The target is a DUF3833 family protein from Pontibacterium sinense: MINSTYANEAEEFDLFSYFQGETRAWGLFEDRFGVVRRQFVVQIVGEIKAGELTLTEDFAYAGGITEQRIWRIRRTGDCDFRGLSEDIFDQAVGHRDGNTLYWRYTMKIHIGGQWWRVKFDDRMYMLPEQTLVNRARVSKLGITLGTVSLFFKKTNS

The starting design is a 65-residue minibinder: DNKKILEFLERLLEKLDKKLEALVKKLKENGGDGEDSEEIKEEILKVIDAMLFVIMEYYYYKQNQ

The predicted pose of the binder on its target:
């Protein structure tokens, strides 16, 4: 039997408190047929200053490909957030409901002098032992391209 | 050298992007509904799948340049 503490844990997911400091994530992208196309690791450093959370994400993909994304995140209500990044069109919108954070944004991919827009609809679930799981639907023009799955743990110092 | 491969992938992506724009325009002209719209949607899916493949190949060769 699963411990009822797990099912009844009322601790709210706090994006700021969870990501402050160092976090590591492991992820994969599956296309719309369920075929794994990418696997990656992310090193995440979060710093809070003047009510703004800055997340520096350093992605490492198979084949030695690396990428960095920097988020600047502000609280806009008790359960509401906005995020900015150079890789994002306009801004990201976040909403927390209990242990779940919904995070939505449109990513800009630059190739050959052109920008390719891809929408991400993330659902992040806070689990016991500071374990965070994210599942994102990736789409273009309302058509699902695939799913990103991420597993997060806080890094011991 | 990977430069020729990258240039090819860029040109292919440009062609796929133009095809996608044309298909989306055609879908809008059909109102987004009906039997003709399903054929256009299937072609859009094929183009999007190809673009995803091209983008993934582009980054693979870019890193190995």
């Amino acid at each position: 039997m699963i411990n009822s503490t797990y099912a009844n844990e009322a601790e709210e997911f706090d994006l700021f408190s969870y990501f402050q400091g160092e976090t590591r994530a492991w992820g994969l992208f599956e296309d719309r047929f369920g075929v794994v196309r990418r696997q990656f690791v992310v090193q995440i450093v979060g710093e809070i200053k003047a009510g703004e959370l800055t997340l520096t994400e350093d992605f490492a993909y198979a084949g030695g490909i690396t990428e960095q994304r920097i988020w600047r995140i502000r609280r806009t209500g008790d359960c509401d957030f906005r995020g900015l990044s150079e890789d994002i069109f306009d801004q990201a919108v976040g909403h927390r409901d209990g242990n779940t954070l919904y995070w939505r944004y449109t990513m800009k991919i630059h190739i050959g002098g052109q920008w390719w827009r891809v929408k991400f609809d993330d659902r992040m679930y806070m689990l016991p032992e500071q374990t965070l799981v994210n599942r994102a639907r990736v789409s273009k023009l309302g058509i699902t391209l695939g799913t990103v799955s991420l597993f997060f743990k806080k890094t011991n110092s | 050298d990977n430069k020729k491969i990258l240039e090819f992938l860029e040109r292919l992506l440009e062609k796929l992007d133009k095809k996608l724009e044309a298909l989306v325009k055609k879908l809008k002209e059909n109102g987004g509904d009906g039997e003709d719209s399903e054929e256009i949607k299937e072609e859009i899916l094929k183009v999007i799948d190809a673009m995803l493949f091209v983008i993934m190949e582009y980054y693979y060769y870019k890193q190995n340049q």

The target site lies mostly on beta strands and mixes hydrophobic residues, including Phe29, Ile109, Ile111, Trp116 and Ile143, with charged ones such as Asp31, Arg32 and Arg37. All structures and outcomes here are predictions, untested by experiment. Each mutant is compared with the parent, the best design so far. The first parent is the starting design, which the model cannot place confidently on the target.

## L45E + L52G

In this model, L45E + L52G appears to weaken binding. Neither parent nor mutant has a reliable pose, so contacts cannot say why. Both substitutions remove leucines from the binder's second helix, and glycine tends to destabilize helices.

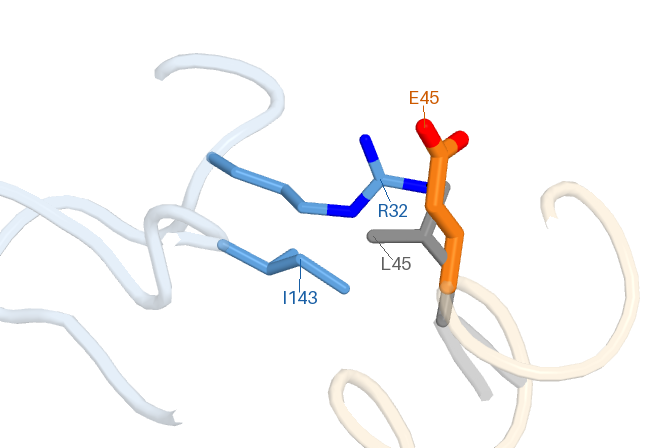
L45E with target Arg32 and Ile143; close-ups show the old side chain in gray, the new in orange and target residues in blue. Dashes in these pictures mark polar contacts in a single prediction; a bond that most other predictions lack is treated as absent in the text.

## I48D + M56E

For I48D + M56E, we'd expect weaker binding than the parent's. The pose remains uncertain. Two hydrophobic residues on the second helix become acids, which are generally costly to bury.

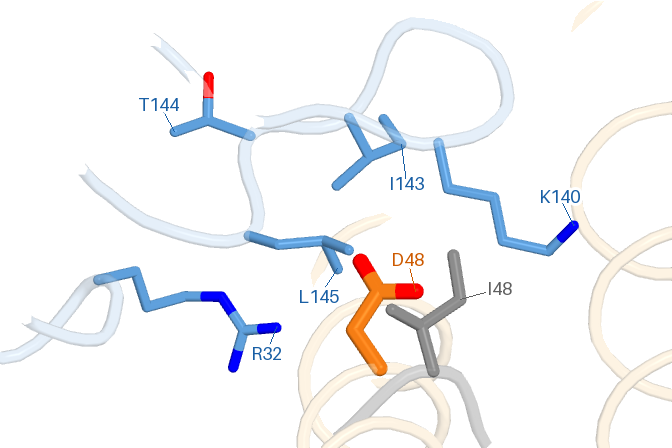
I48D with target Arg32, Lys140, Ile143 and Leu145.

## L45F + Q63E

Given L45F + Q63E, the mutant is expected to roughly equal the parent in binding. An aromatic ring midway along the second helix and a negative charge near its end leave the placement unresolved.

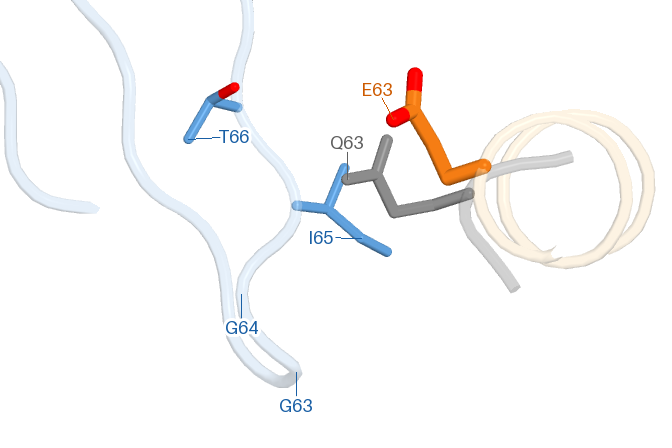
Q63E with target Gly64, Ile65 and Thr66.

## E10D + Y59F

E10D + Y59F appears to leave modelled binding about where it was. Both changes are conservative, shortening an acid on the first helix and removing a hydroxyl on the second. No dependable pose emerges.

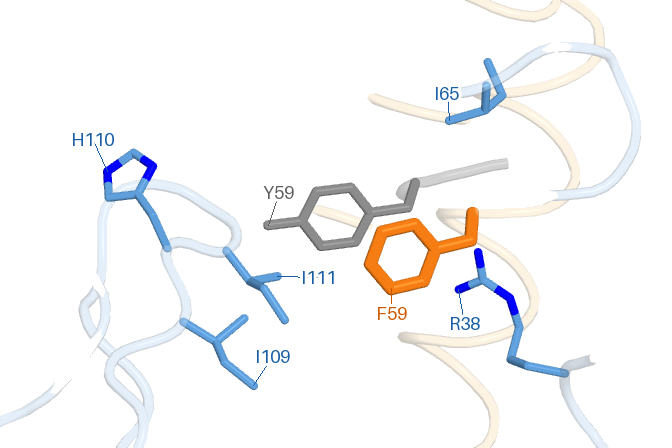
Y59F with target Arg38, Ile65, Ile109 and Ile111.

## L13Q + I44M

With L13Q + I44M, we'd expect binding on par with the parent's. Binder position 13 turns polar, while 44 stays hydrophobic but becomes more flexible. With both poses uncertain, the tie says little about either position.

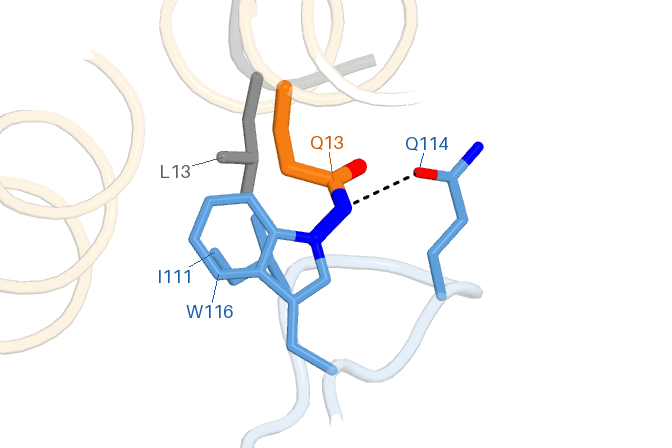
L13Q with target Ile111, Gln114 and Trp116.

## I55S + Y59N

The I55S + Y59N mutant is expected to fall short of the parent in binding. There are no trustworthy contacts to compare, but two smaller, polar side chains may leave the second helix too little hydrophobic surface.

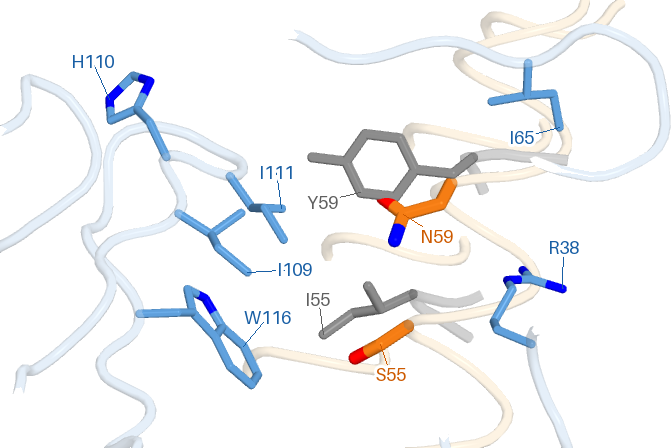
I55S and Y59N with target Arg38, Ile109, Ile111 and Trp116.

## I48K + M56W

In this model, I48K + M56W appears to make a poorer binder, again without a settled pose. Positive charge at binder position 48, here with a bulky ring at 56, fails to help, just as the two acids did.

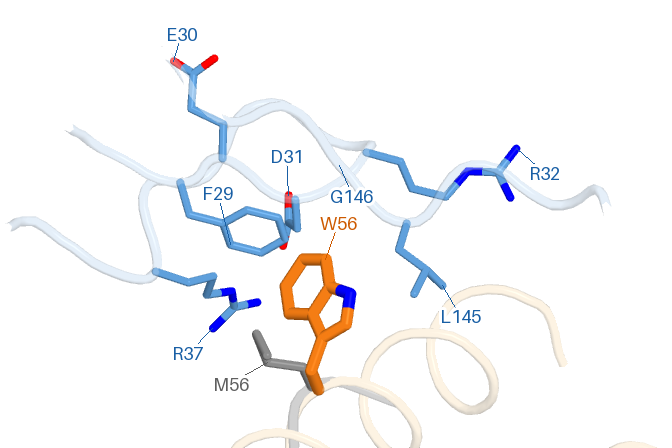
M56W with target Phe29, Asp31 and Arg37, the old binder laid onto the new pose.

## E14A + D49N

For E14A + D49N, predicted binding is weaker than the parent's. Each helix loses a negative charge. That could matter at an arginine-rich site, though there is no reliable pose to support the idea.

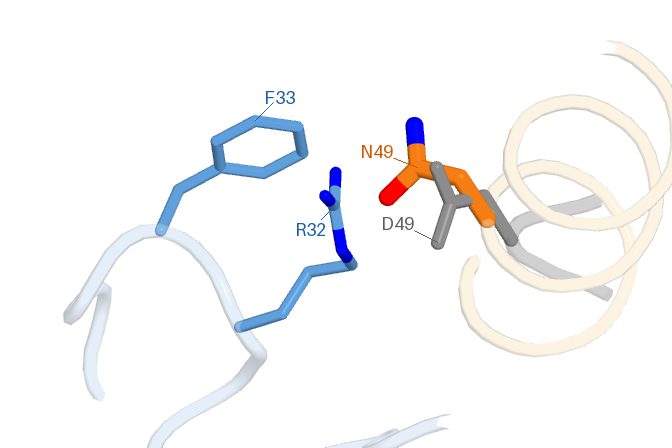
D49N with target Arg32 and Phe33.

## I44Y + I55W

Given I44Y + I55W, binding is expected to fall below the parent's. Two isoleucines on the second helix become large aromatics and the placement stays uncertain, so extra bulk is not enough here.

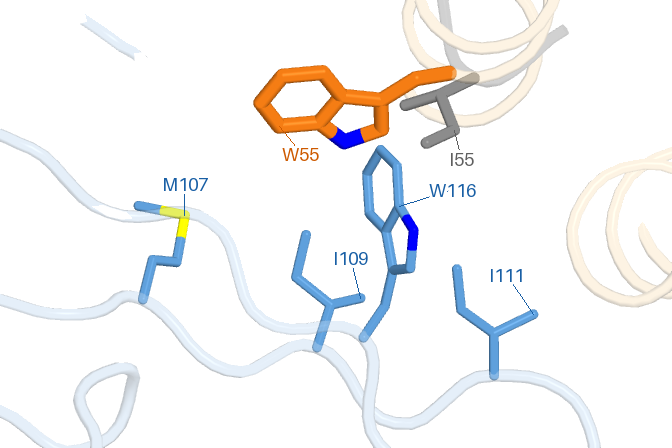
I55W with target Met107, Ile109, Ile111 and Trp116.

## I48Q + M56Q

I48Q + M56Q appears to reduce modelled binding. The pose is still unresolved, but glutamine is neutral and suits helices, suggesting that the trouble at this pair of binder positions goes beyond charge.

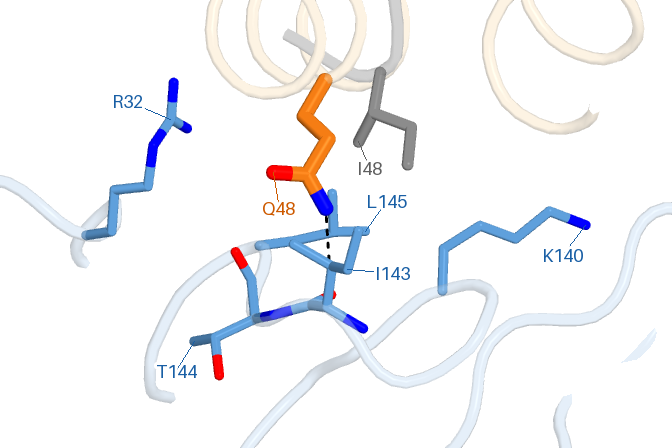
I48Q with target Arg32, Lys140, Ile143 and Leu145.

## I48V + L52H

With I48V + L52H, we'd expect weaker binding. These binder positions sit one helical turn apart, and a shorter side chain beside a more polar one may erode a shared hydrophobic patch. No reliable contacts are available to check this.

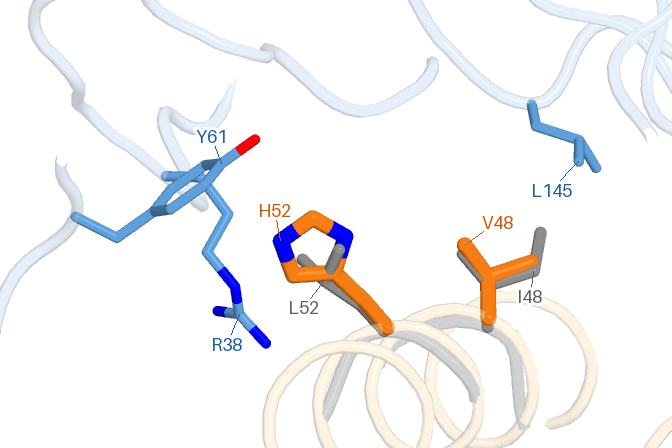
I48V and L52H with target Arg38, Tyr61 and Leu145, the old binder laid onto the new pose.

## I48L + M56L

Given I48L + M56L, the mutant is expected to surpass the parent in binding, and it becomes the new parent. A confident pose now appears. Binder Leu48 rests against target Lys140 and Ile143, while Leu56 lies along target Arg37 and Arg38 and makes a backbone hydrogen bond to Arg38.

Lysine and arginine have hydrocarbon stems that leucine can pack against, and leucine favors helices more than isoleucine or valine does. Shape and hydrophobicity together may explain why this pair succeeds where earlier ones did not, though neither leucine is tested alone.

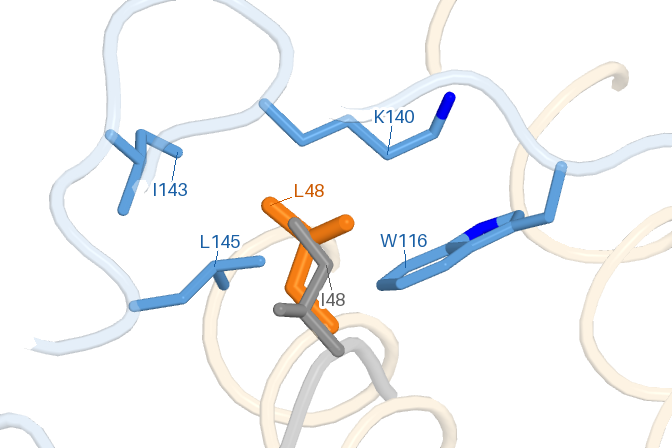
I48L with target Trp116, Lys140, Ile143 and Leu145.

## E14N + D17I

In this model, E14N + D17I appears to bind less well than the new parent. In the parent's first helix, Glu14 packs against target Gln114, and Asp17 grazes target Gln114 and Trp116. Replacing both acids costs the design its confident pose, perhaps partly because asparagine is shorter than glutamate and less suited to helices.

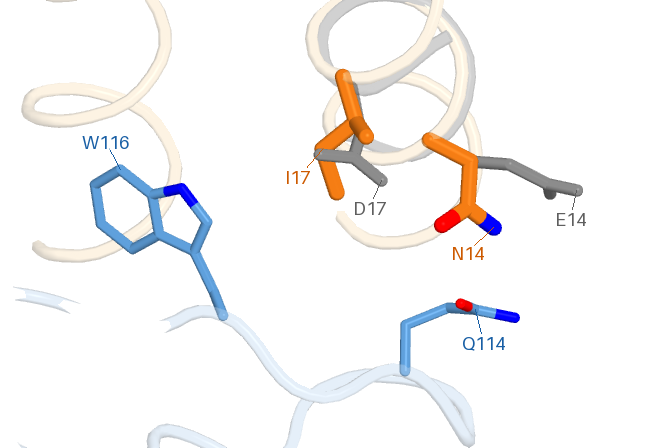
E14N and D17I with target Gln114 and Trp116.

## E14N + D17Y

For E14N + D17Y, we'd expect binding weaker than the parent's. Binder Tyr17 and Leu13 gain packing against target Trp116, but Asn14 only brushes target Gly112, Gln114 and Trp116. Binder Ile55 also loses its hold on target Ile109 and Trp116, so the new contacts may come at the second helix's expense. E14N, shared with the previous mutant, could also be responsible.

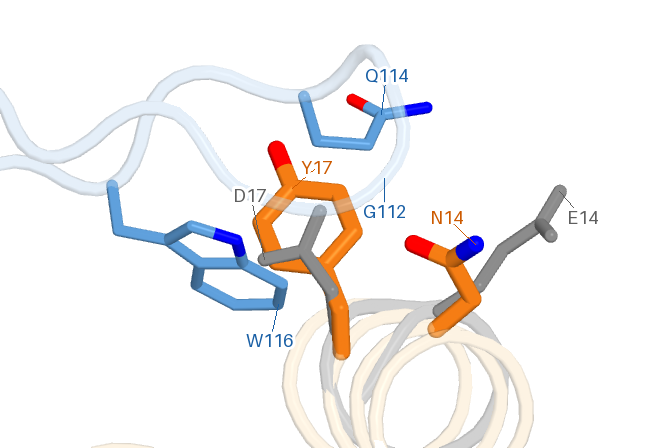
E14N and D17Y with target Gly112, Gln114 and Trp116.

## L13F + Y59Q

The L13F + Y59Q mutant is expected to surpass the parent in binding by a wide margin, and both substitutions carry forward. Binder Leu13 packed against target Ile111, and Phe13 reaches both Ile111 and Trp116. Meanwhile, binder Tyr59's packing against target Ile109 dwindles to a light touch from Gln59.

A broad ring plausibly covers the hydrophobic patch better than leucine. Removing the tyrosine might also ease crowding, and the two effects cannot be separated.

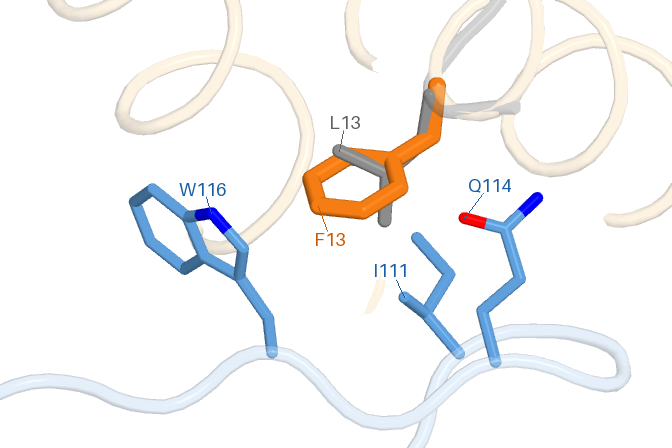
L13F with target Ile111, Gln114 and Trp116.

## L45T + F53Y

In this model, L45T + F53Y appears to improve binding, making it the next parent. Binder Thr45 keeps leucine's contact with target Ile143 and adds one with Arg32. Binder Phe53 had no consistent partner, whereas Tyr53 hydrogen-bonds to target Asp31 and packs against Arg37. Both new side chains combine a hydroxyl with nonpolar surface, which may suit this charged part of the site. Either or both could account for the gain.

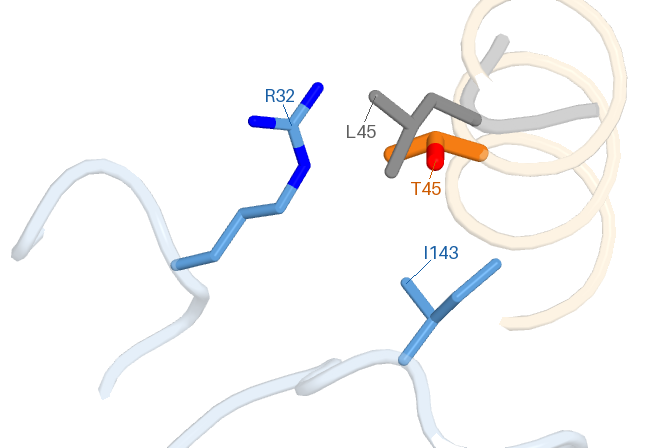
L45T with target Arg32 and Ile143.

## V24M + L52Q

With V24M + L52Q, we'd expect weaker binding than the parent's. Binder Met24 packs against target Leu141, which valine hardly reached. Gln52 keeps leucine's contact with target Phe29, and adds packing and a hydrogen bond to the backbone at target Leu145. Binder Leu48 trades target Leu145 for Trp116 and Leu141.

These added contacts don't explain the decline. Burying a polar amide beside a phenylalanine may be costly, consistent with the earlier losses involving glycine and histidine at binder position 52.

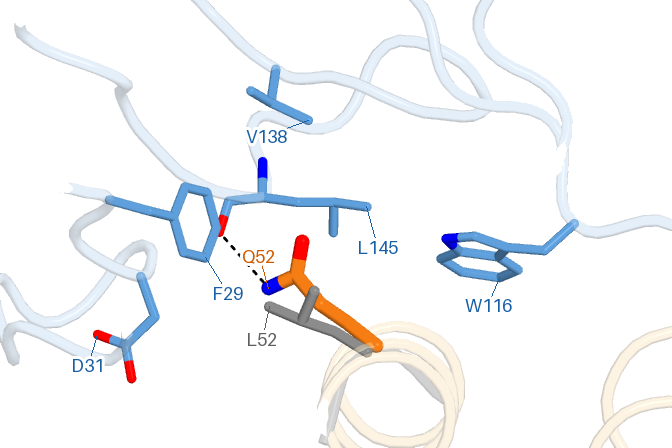
L52Q with target Phe29, Asp31, Trp116 and Leu145.

## The final design

The best design carries L13F + L45T + I48L + F53Y + M56L + Y59Q. It has a confident modelled interface and is predicted to bind far better than the start.

Its sequence is: DNKKILEFLERLFEKLDKKLEALVKKLKENGGDGEDSEEIKEEITKVLDAMLYVILEYQYYKQNQ

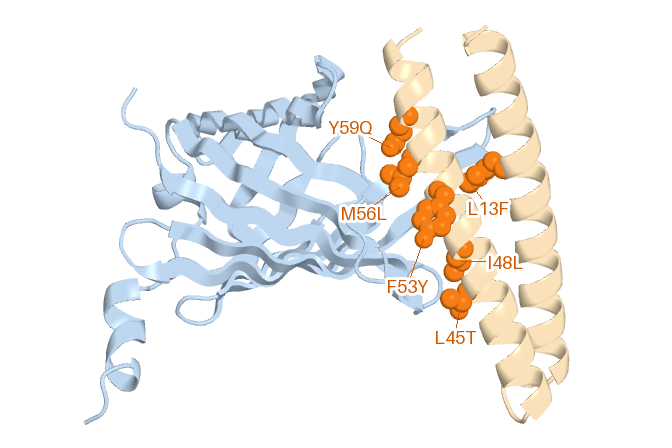
The final complex, with the target in pale blue, the binder in pale orange and side chains that differ from the start as orange spheres.

## What the target wants

The predictions favor a hydrophobic face on the binder's second helix: Leu48 against target Lys140, Ile143 and Leu145; Leu52 against target Phe29; Ile55 against target Ile109, Ile111 and Trp116; and Leu56 along target Arg37 and Arg38. From the first helix, aromatic Phe13 joins Ile55 on target Ile111 and Trp116.

Polar groups fit around that core. Binder Tyr53 hydrogen-bonds to target Asp31, Thr45 packs against target Arg32, and Asp49 forms a salt bridge with the same arginine. Near the helix's end, binder Gln63 hydrogen-bonds to the backbone of target Thr66.

The predictions disfavor charged or polar residues at binder positions 48, 52, 55 and 56, tryptophan at 55 or 56, and loss of the acids at 14, 17 and 49. Every mutant changes two residues, and many lack a reliable pose, so these preferences are inferences from pairs. Additional contacts help most plausibly when they suit the local chemistry and preserve the existing hydrophobic packing.